A tryptophan, tucked between an arginine and a glutamine on a short helix, is the landmark of this site on a bacterial HD domain-containing protein. The binder is a nanobody. Every structure and binding effect described here is computed, and none is measured.

The target: MIPETQTQSRPLSPRFAHALTYAFHLHQHQLRKGSSVPYISHLMSVAALVLEDGGNEDAAIAALLHDAIEDQGGNATRNEIRKQFGDAVLRIVDACTESDETPKPSWKERKLRAIAQLQQAEPAIQRVILADKLHNLRCIWTDWQRQGDRVWQRFNASPADILWFYRACLDAVGDRFSSPMLIELRTLLTNLENSLDNLRGCLKSIACNVKHSEIPPSPP

The starting nanobody: QVQLVESGGGSVQAGGSLRLSCVASGDTSNIFIYGWFRQAPGKEREGVAALSVHYGLTYYADSVKGRFTVSLDNAKNTVYLQMNSLKPEDTALYYCAAFERVGGRYTVEDAIVYWGQGTQVTVSA

Predicted structure:
């Protein structure tokens, strides 16, 4: 019996094409928050990142469907995912779905729970969640290059809290695997953190009596 | 071009409160910071408070921390300075300033700065 010592990628089956079609139908009228970009763009991007990172077909299907329960039909959609794609896919999608707890905990409490769950999650779940974060951070970075700090207006949480959450997610995974995805996520996050620190420096310089002799006064 | 008009200054006894307003008009799309400055007779102009337009982050001079609050109403393009527990040493001409970013850089050194005409605050003992 030959030991199974290597992970091998395999071609995708028609099952993936079915999942893509299903994701399209579920989300076909949905747009990215604050834009006119079809939501399927995000789902396709996350699935592509998962595949490039070495995820299997179940993880790639789960990436296509990772918002389906939360956004598009709750328990009916959960049941359909299990029926069409199986328990392995559903387990990953459930891990991406926030609990419907009442009363709803604060933003910070929900994110602390998400970080703890990510830390304990199996690698397939970690891969999908980090791919989702990477795609969202790419979009923030791209928009920041064009709009500057206005990009943050579409979020309910402060930029500092959002960047804290991304950093905590990255730290929760640690060094368990080396991947271009994690390197890119770390780089983009550092760039955004540095931009925020520069802004804080500007505010302090203005408010704390750093000499402004180079700033022309208004004429009397 | 950005124009700034301050209002709300006046005379008040020590311990009182005033709220200054600064209405910004013109093309404010590249303004990233509003600041309040003040200048007392015989002194250099000094910073009082600063606010980021998009983050709501604020910074205060030590002499006003806990007494002054800066805020922004984006719908009205109006910056406020709420001044509580006023002291005679707060007496000054108060100026609003707007800092416009140049290109993709967010530095005071590179910013274009617009100033208002100022509004007088007088605090009597």
């Amino acid at each position: 019996m030959i030991p199974e010592t290597q992970t091998q990628s395999r071609p995708l089956s028609p099952r993936f094409a079915h999942a893509l079609t299903y994701a399209f139908h579920l989300h076909q009228h949905q747009l990215r928050k604050g834009s006119s970009v079809p939501y399927i763009s995000h789902l396709m991007s996350v699935a592509a990142l998962v595949l490039e990172d070495g995820g299997n077909e179940d993880a790639a299907i789960a990436a296509l469907l990772h918002d389906a329960i939360e956004d598009q039909g709750g328990n009916a959609t959960r049941n359909e995912i299990r029926k069409q794609f199986g328990d392995a896919v559903l387990r990953i999608v459930d891990a991406c779905t926030e609990s419907d707890e009442t009363p709803k905990p604060s933003w910070k409490e929900r994110k602390l729970r998400a970080i703890a769950q990510l830390q304990q999650a199996e690698p397939a779940i970690q891969r999908v969640i980090l791919a989702d974060k990477l795609h969202n951070l790419r979009c923030i970075w791209t928009d920041w290059q064009r709009q500057g700090d206005r990009v943050w207006q579409r979020f309910n949480a402060s930029p500092a809290d959002i960047l804290w959450f991304y950093r905590a997610c990255l730290d929760a995974v640690g060094d368990r695997f080396s991947s271009p995805m994690l390197i890119e996520l770390r780089t983009l996050l550092t760039n955004l953190e540095n931009s925020l620190d520069n802004l804080r420096g500007c505010l302090k310089s203005i408010a704390c009596n750093v000499k402004h002799s180079e700033i022309p006064p208004s004429p009397p | 071009q950005v124009q700034l008009v301050e209002s709300g200054g006046g005379s008040v006894q020590a311990g009182g409160s005033l709220r200054l307003s600064c209405v910004a008009s013109g093309d404010t799309s590249n303004i990233f910071i509003y600041g309040w400055f003040r200048q007392a007779p015989g002194k250099e102009r000094e910073g009082v408070a600063a606010l980021s337009v998009h983050y709501g982050l604020t910074y205060y001079a030590d002499s006003v921390k806990g007494r002054f609050t800066v805020s922004l109403d984006n719908a009205k393009n109006t910056v406020y300075l709420q001044m509580n527990s006023l002291k005679p040493e707060d007496t000054a001409l108060y100026y609003c300033a707007a800092f416009e970013r140049v290109g993709g850089r967010y530095t005071v050194e590179d910013a274009i700065v617009y100033w208002g005409q100022g509004t007088q605050v007088t605090v009597s003992a």

Numbering runs sequentially along each chain, with no antibody scheme. The nanobody has 125 residues, so any higher number belongs to the target. Each round edits the best design so far, called the incumbent.

What does p.Ser52Ala + p.His54Tyr do in the nanobody's CDR2 loop? Ser52 rests against the target's Leu199 and Leu203, while His54 touches Asp149 and Arg150 and hydrogen-bonds to Gln153. Predicted affinity is higher, and both edits stay. Ala52 keeps the leucines, and Tyr54 lies against the histidine's partners without that hydrogen bond. A less polar side chain by the leucines or a broader ring could each explain the gain.

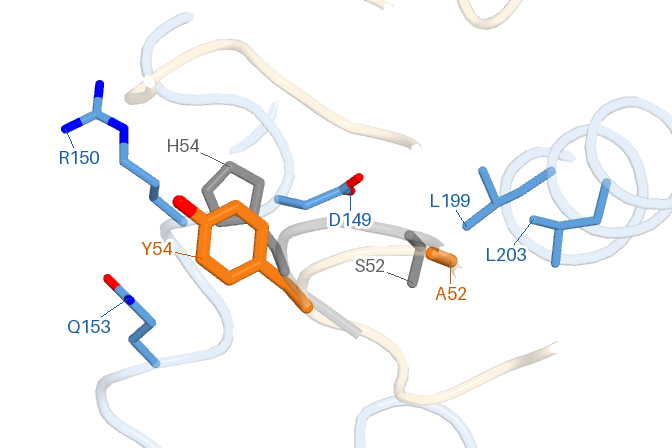
The edits p.Ser52Ala + p.His54Tyr, with old side chains gray, new ones orange, and target residues Asp149, Arg150, Gln153, Leu199 and Leu203 blue. Dashes in these pictures mark polar contacts in a single prediction; the text follows the consensus of the predictions, so the two can differ.

How does p.Phe32Ser + p.Tyr55Asn fare? Phe32 in CDR1 touches Leu199. Tyr55 hydrogen-bonds to Asp149 and Trp152, the landmark tryptophan, and meets Pro159, Leu196 and Leu199. The predicted effect is strongly negative, so the incumbent stands. Ser32 only grazes Asp149, and Asn55 hardly reaches Pro159. Small polar residues probably leave this greasy surface poorly covered.

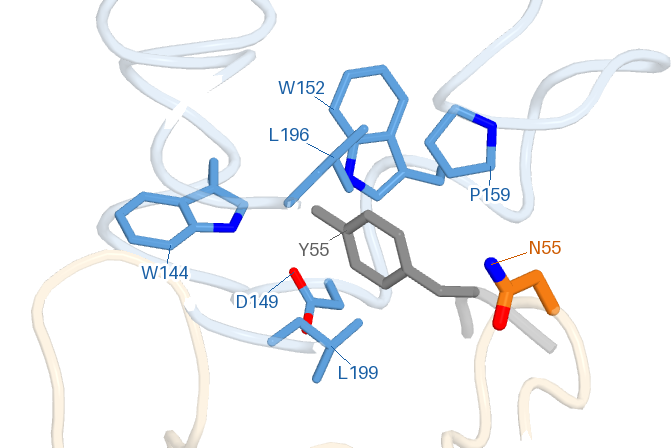
The p.Tyr55Asn edit among Asp149, Trp152, Pro159, Leu196 and Leu199.

What about p.Ser29Arg + p.Leu57Glu? Ser29 in CDR1 makes a backbone hydrogen bond to Arg150, and Leu57 in CDR2 brushes Leu196, Arg200 and Leu203. The pair is expected to help and is carried forward. Glu57 forms a salt bridge with Arg200. That seems the likelier source of the gain, since Arg29 puts its positive charge against the equally positive Arg150.

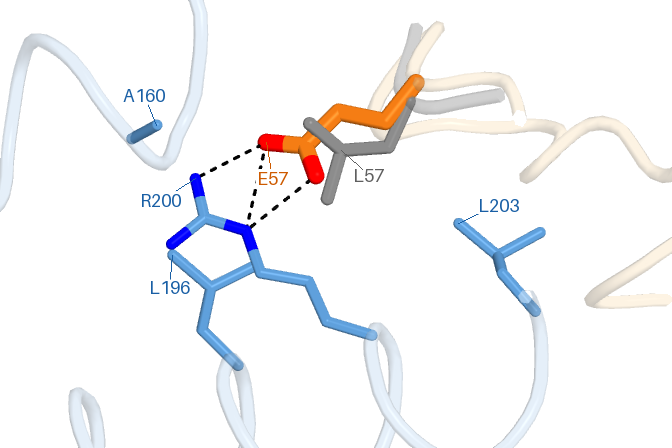
The p.Leu57Glu edit beside Leu196, Arg200 and Leu203.

What happens with p.Val53Pro, at a CDR2 position with no lasting target contact? The predicted effect is positive, and the proline joins the incumbent. Pro53 merely skims Asp149, but Tyr55 recovers a hydrogen bond to Asp149 lost in the previous round, while Arg29 eases off Arg150. Proline restricts the backbone and may steady the loop.

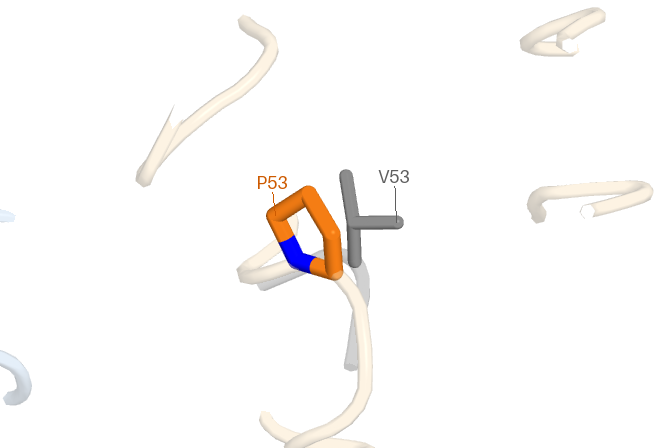
A close view of p.Val53Pro, with no target residue near enough to draw.

How does the site take p.Tyr55Trp? The tyrosine hydrogen-bonds to Asp149 and Trp152 and leans on Pro159, Leu196 and Leu199. Predicted affinity comes out higher, making this the incumbent. Trp55 gives up the hydrogen bonds but keeps those neighbors and reaches Leu163, while Glu57 settles against Leu196. The larger ring probably fills this hydrophobic pocket better.

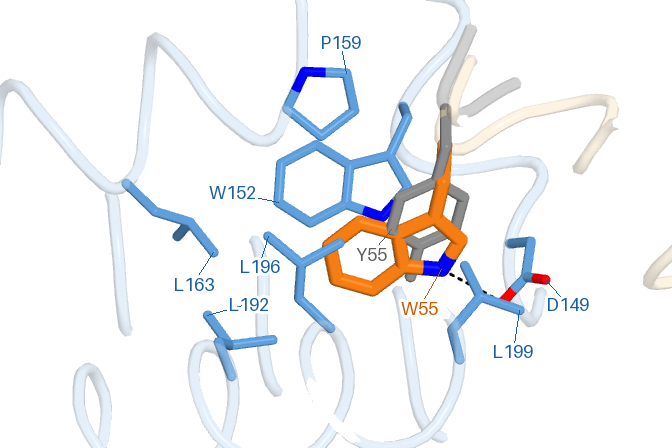
The p.Tyr55Trp edit with Trp152, Pro159, Leu163, Leu196 and Leu199.

What comes of p.Phe32Met, with the phenylalanine now resting on Cys202? Predicted affinity is about the same, and Phe32 stays. Met32 lightly touches Asp149 and Leu199, and Trp55 trades Leu163 for Ser195. A ring seems optional at position 32.

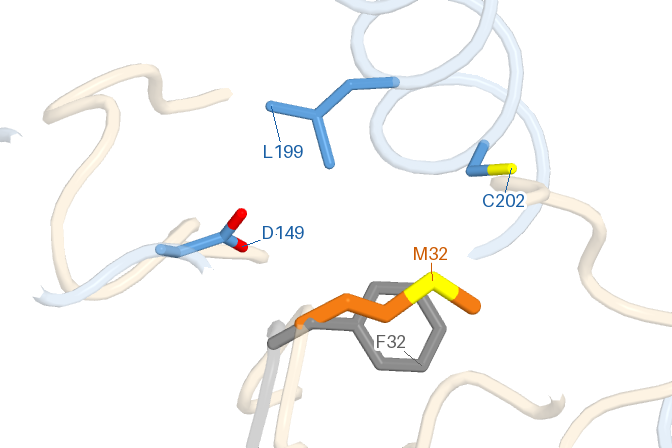
The p.Phe32Met edit near Asp149, Leu199 and Cys202.

And p.Trp55Asn + p.Glu57Leu? Trp55 occupies the pocket by Trp152, and Glu57 touches Leu196 and pairs with Arg200. This combination is expected to hurt badly and is dropped. The nanobody cannot be placed reliably on the target, so there are no new contacts to read. Removing both the ring and the salt bridge is a plausible cause.

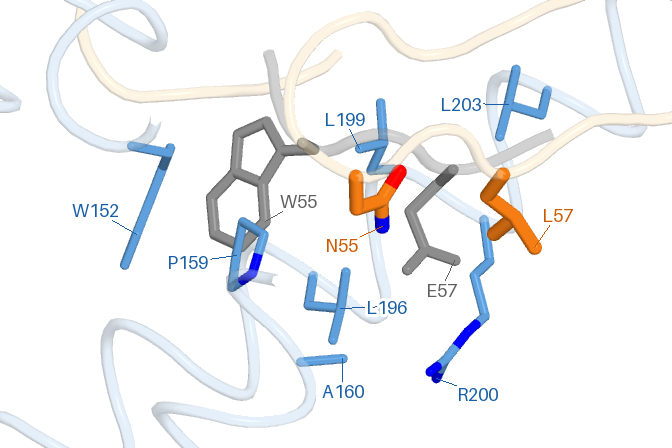
The edits p.Trp55Asn + p.Glu57Leu with Trp152, Pro159, Leu196 and Arg200.

Over in CDR3, what does p.Glu109Asp change? Glu109 sits near Glu214, another negative charge. The predicted effect is neutral, leaving the incumbent in place. The shorter Asp109 contacts Glu214, but any repulsion presumably remains.

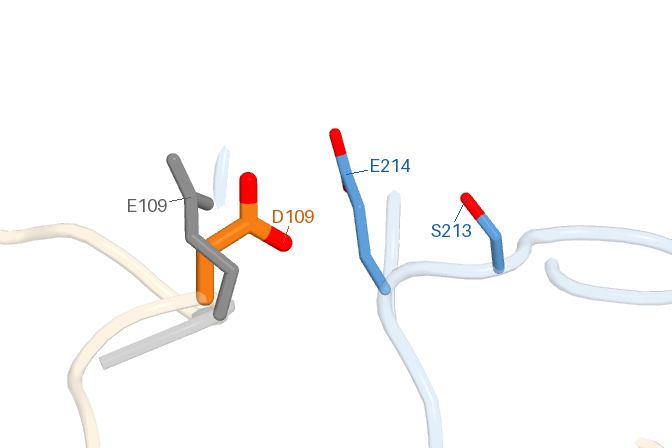
The p.Glu109Asp edit beside Ser213 and Glu214.

How about p.Val108Ala, next door? Val108 lies against Cys202, Ile206 and Glu214. Predicted affinity hardly moves, and the valine is retained. Ala108 keeps only Ile206, which suggests that the other contacts add little.

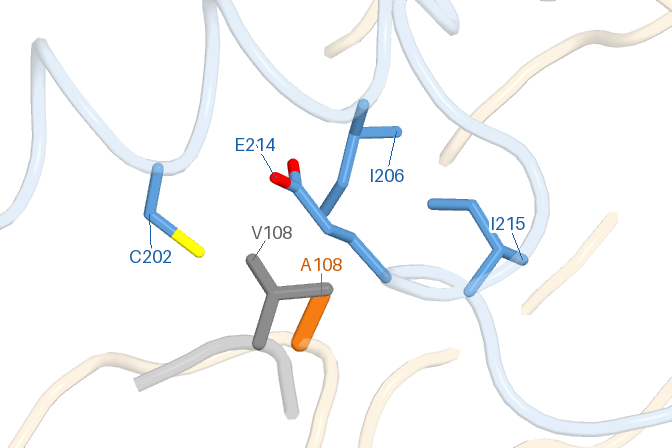
The p.Val108Ala edit with Cys202, Ile206, Glu214 and Ile215.

Where does p.Ile33Met + p.Ala52Tyr lead? Ile33 in CDR1 covers Leu199, Cys202, Leu203 and Ile206, sharing the leucines with Ala52. Predicted affinity is far lower, and neither edit is kept. Met33 loses Leu199. Tyr52 gains a hydrogen bond to Asp149, but Trp55 shifts from Asp149, Leu163 and Leu196 toward Phe155 and Asn156. Bulk at position 52 may crowd the tryptophan, though the methionine could share the blame.

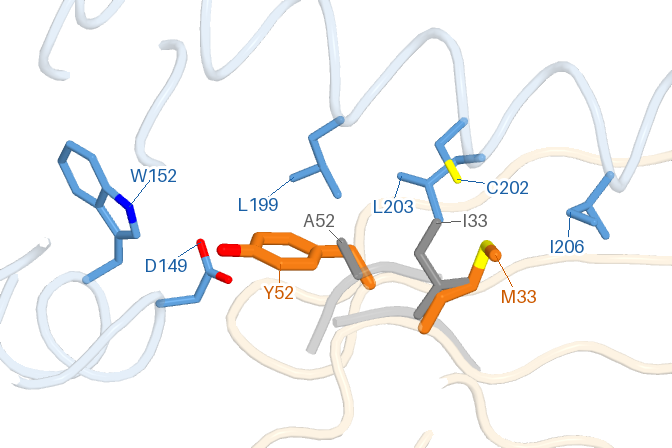
The edits p.Ile33Met + p.Ala52Tyr among Asp149, Leu199, Cys202, Leu203 and Ile206.

What is the effect of p.Gly35Ala + p.Glu57Lys? Gly35 in CDR1 grazes Ile206, while Glu57 meets Leu196 and Arg200. The predicted effect is negative, so the incumbent holds. Ala35 still only grazes Ile206. Lys57 turns to Leu203 with no salt bridge, and Trp55 loses Asp149, Trp152 and Leu163. The charge reversal is the likelier culprit.

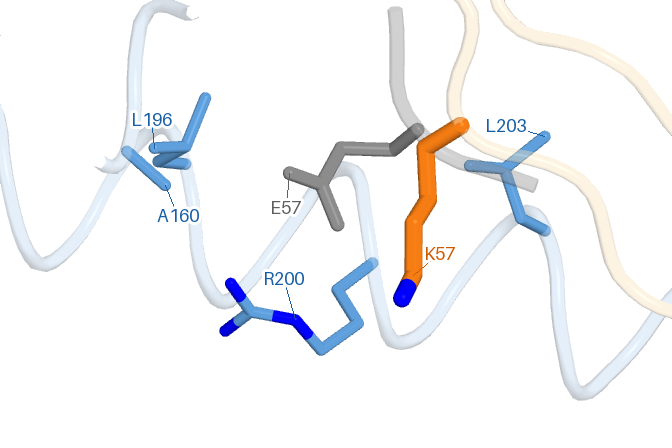
The p.Glu57Lys edit near Leu196, Arg200 and Leu203.

How does p.Ala52Phe + p.Thr58Val compare? Ala52 sits on Leu199 and Leu203, and Thr58, also in CDR2, just reaches Leu203. The pair is expected to hurt a great deal and is discarded. Phe52 adds Asp149 and Val58 makes no stable contact, while Ile33 loses Leu199, Trp55 loses Leu163 and Glu57 loses Leu196. Again, a ring at position 52 appears to pry its neighbors off the target, though it is not tested alone.

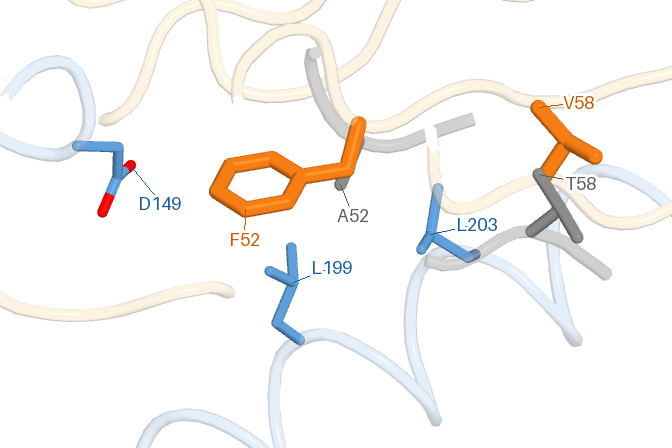
The edits p.Ala52Phe + p.Thr58Val with Asp149, Leu199 and Leu203.

What follows from p.Arg29Gln, where the arginine lies against Arg150 in the incumbent? No real change is predicted, and Arg29 remains. Gln29 only brushes Arg150, so lost contact may offset relief from repulsion, or the position may simply matter little.

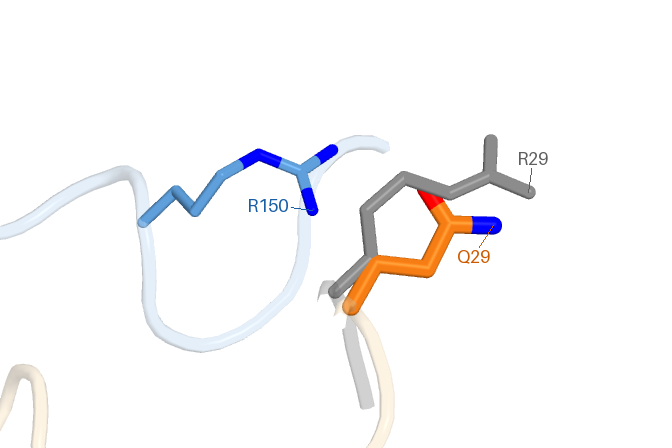
The p.Arg29Gln edit next to Arg150.

What does p.Tyr54Trp bring? Tyr54 spans Asp149, Arg150 and Gln153. Predicted affinity stays level, and the incumbent keeps its tyrosine. Trp54 touches the same residues, so its extra surface apparently finds nothing more to cover.

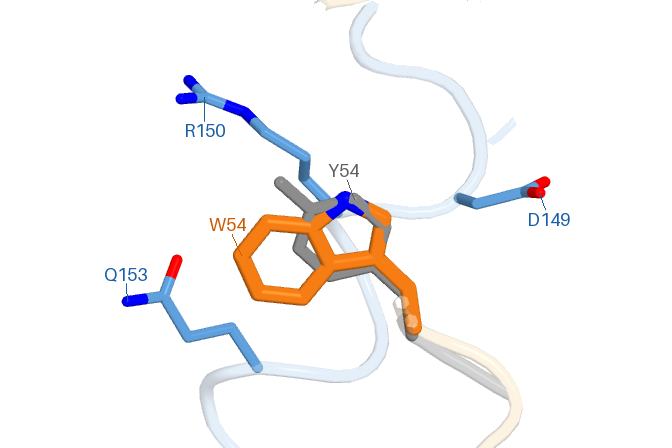
The p.Tyr54Trp edit beside Asp149, Arg150 and Gln153.

How does the pocket respond to p.Trp55Phe? Trp55 contacts Asp149, Trp152, Pro159, Leu163, Leu196 and Leu199. Predicted affinity is lower, so the tryptophan stays. Phe55 keeps all but Leu163, and Glu57 slips off Leu196. Trp55 also loses Leu163 in the neutral rounds at positions 32, 54 and 108, so poorer overall filling is a better guess than that contact alone.

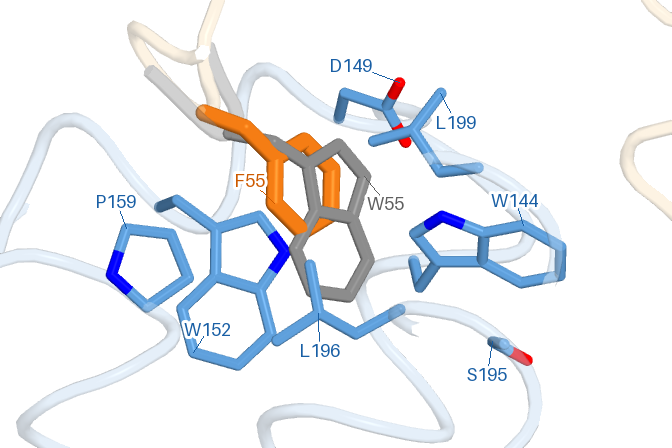
The p.Trp55Phe edit among Asp149, Trp152, Pro159, Leu196 and Leu199.

What about p.Thr28Met, at a CDR1 residue with no regular partner on the target? It is expected neither to help nor to hurt, and is not adopted. Met28 finds no partner either, which probably explains the indifference.

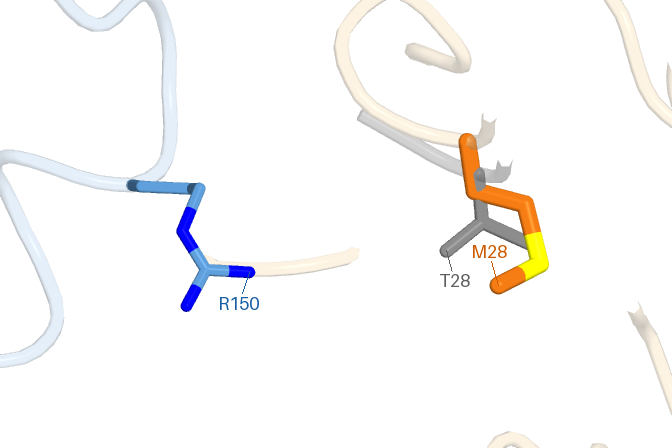
The p.Thr28Met edit, shown with Arg150.

And what does p.Thr28Ile + p.Glu57Arg do? Thr28 is off the interface, while Glu57 touches Leu196 and bridges to Arg200. The predicted effect is strongly negative, and the incumbent is unchanged. Ile28 remains out of contact, Arg57 brings a positive charge close to Arg200, and Trp55 loses Leu163. Since position 28 tolerates methionine, swapping attraction for repulsion at position 57 is the probable cause.

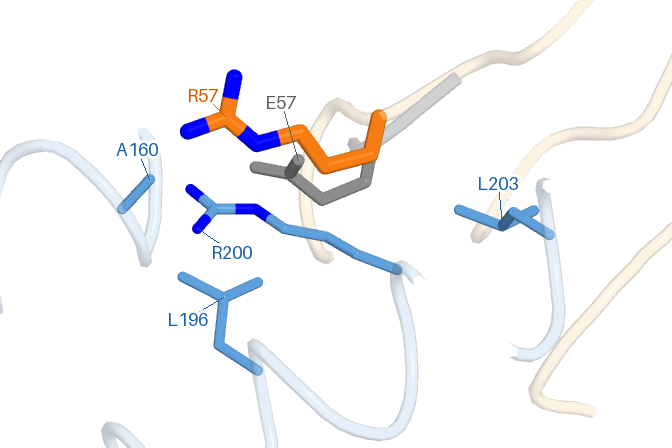
The p.Glu57Arg edit near Leu196, Arg200 and Leu203.

The best design overall is p.Ser29Arg + p.Ser52Ala + p.Val53Pro + p.His54Tyr + p.Tyr55Trp + p.Leu57Glu. Its predicted affinity is far higher than the starting nanobody's, and its interface is modelled with confidence.

Its sequence: QVQLVESGGGSVQAGGSLRLSCVASGDTRNIFIYGWFRQAPGKEREGVAALAPYWGETYYADSVKGRFTVSLDNAKNTVYLQMNSLKPEDTALYYCAAFERVGGRYTVEDAIVYWGQGTQVTVSA

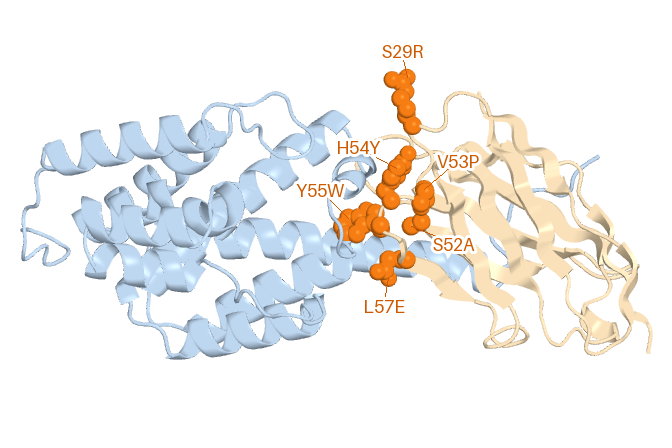
The whole final complex, with the target pale blue, the nanobody pale orange and side chains that differ from the start as orange spheres.

The predictions favor a binder anchored through CDR2. Position 55 wants a large aromatic residue in the pocket lined by Trp152, Pro159, Leu196 and Leu199, with tryptophan ahead of both tyrosine and phenylalanine. Proline is favored at 53, perhaps for loop shape. Paired edits point, less directly, to a small residue at 52 and an acid at 57 facing Arg200. Tyrosine and tryptophan serve about equally at 54.

Around that core, Ile33, Phe37, Ala50, Tyr59 and Phe99 cover the largely hydrophobic helix face from Leu199 to Cys208, although their individual contributions are untested. Positions 28, 29, 32, 108 and 109 tolerate the single edits tried. What the predictions warn against is a small polar residue at 55, a bulky ring at 52 and a positive charge at 57.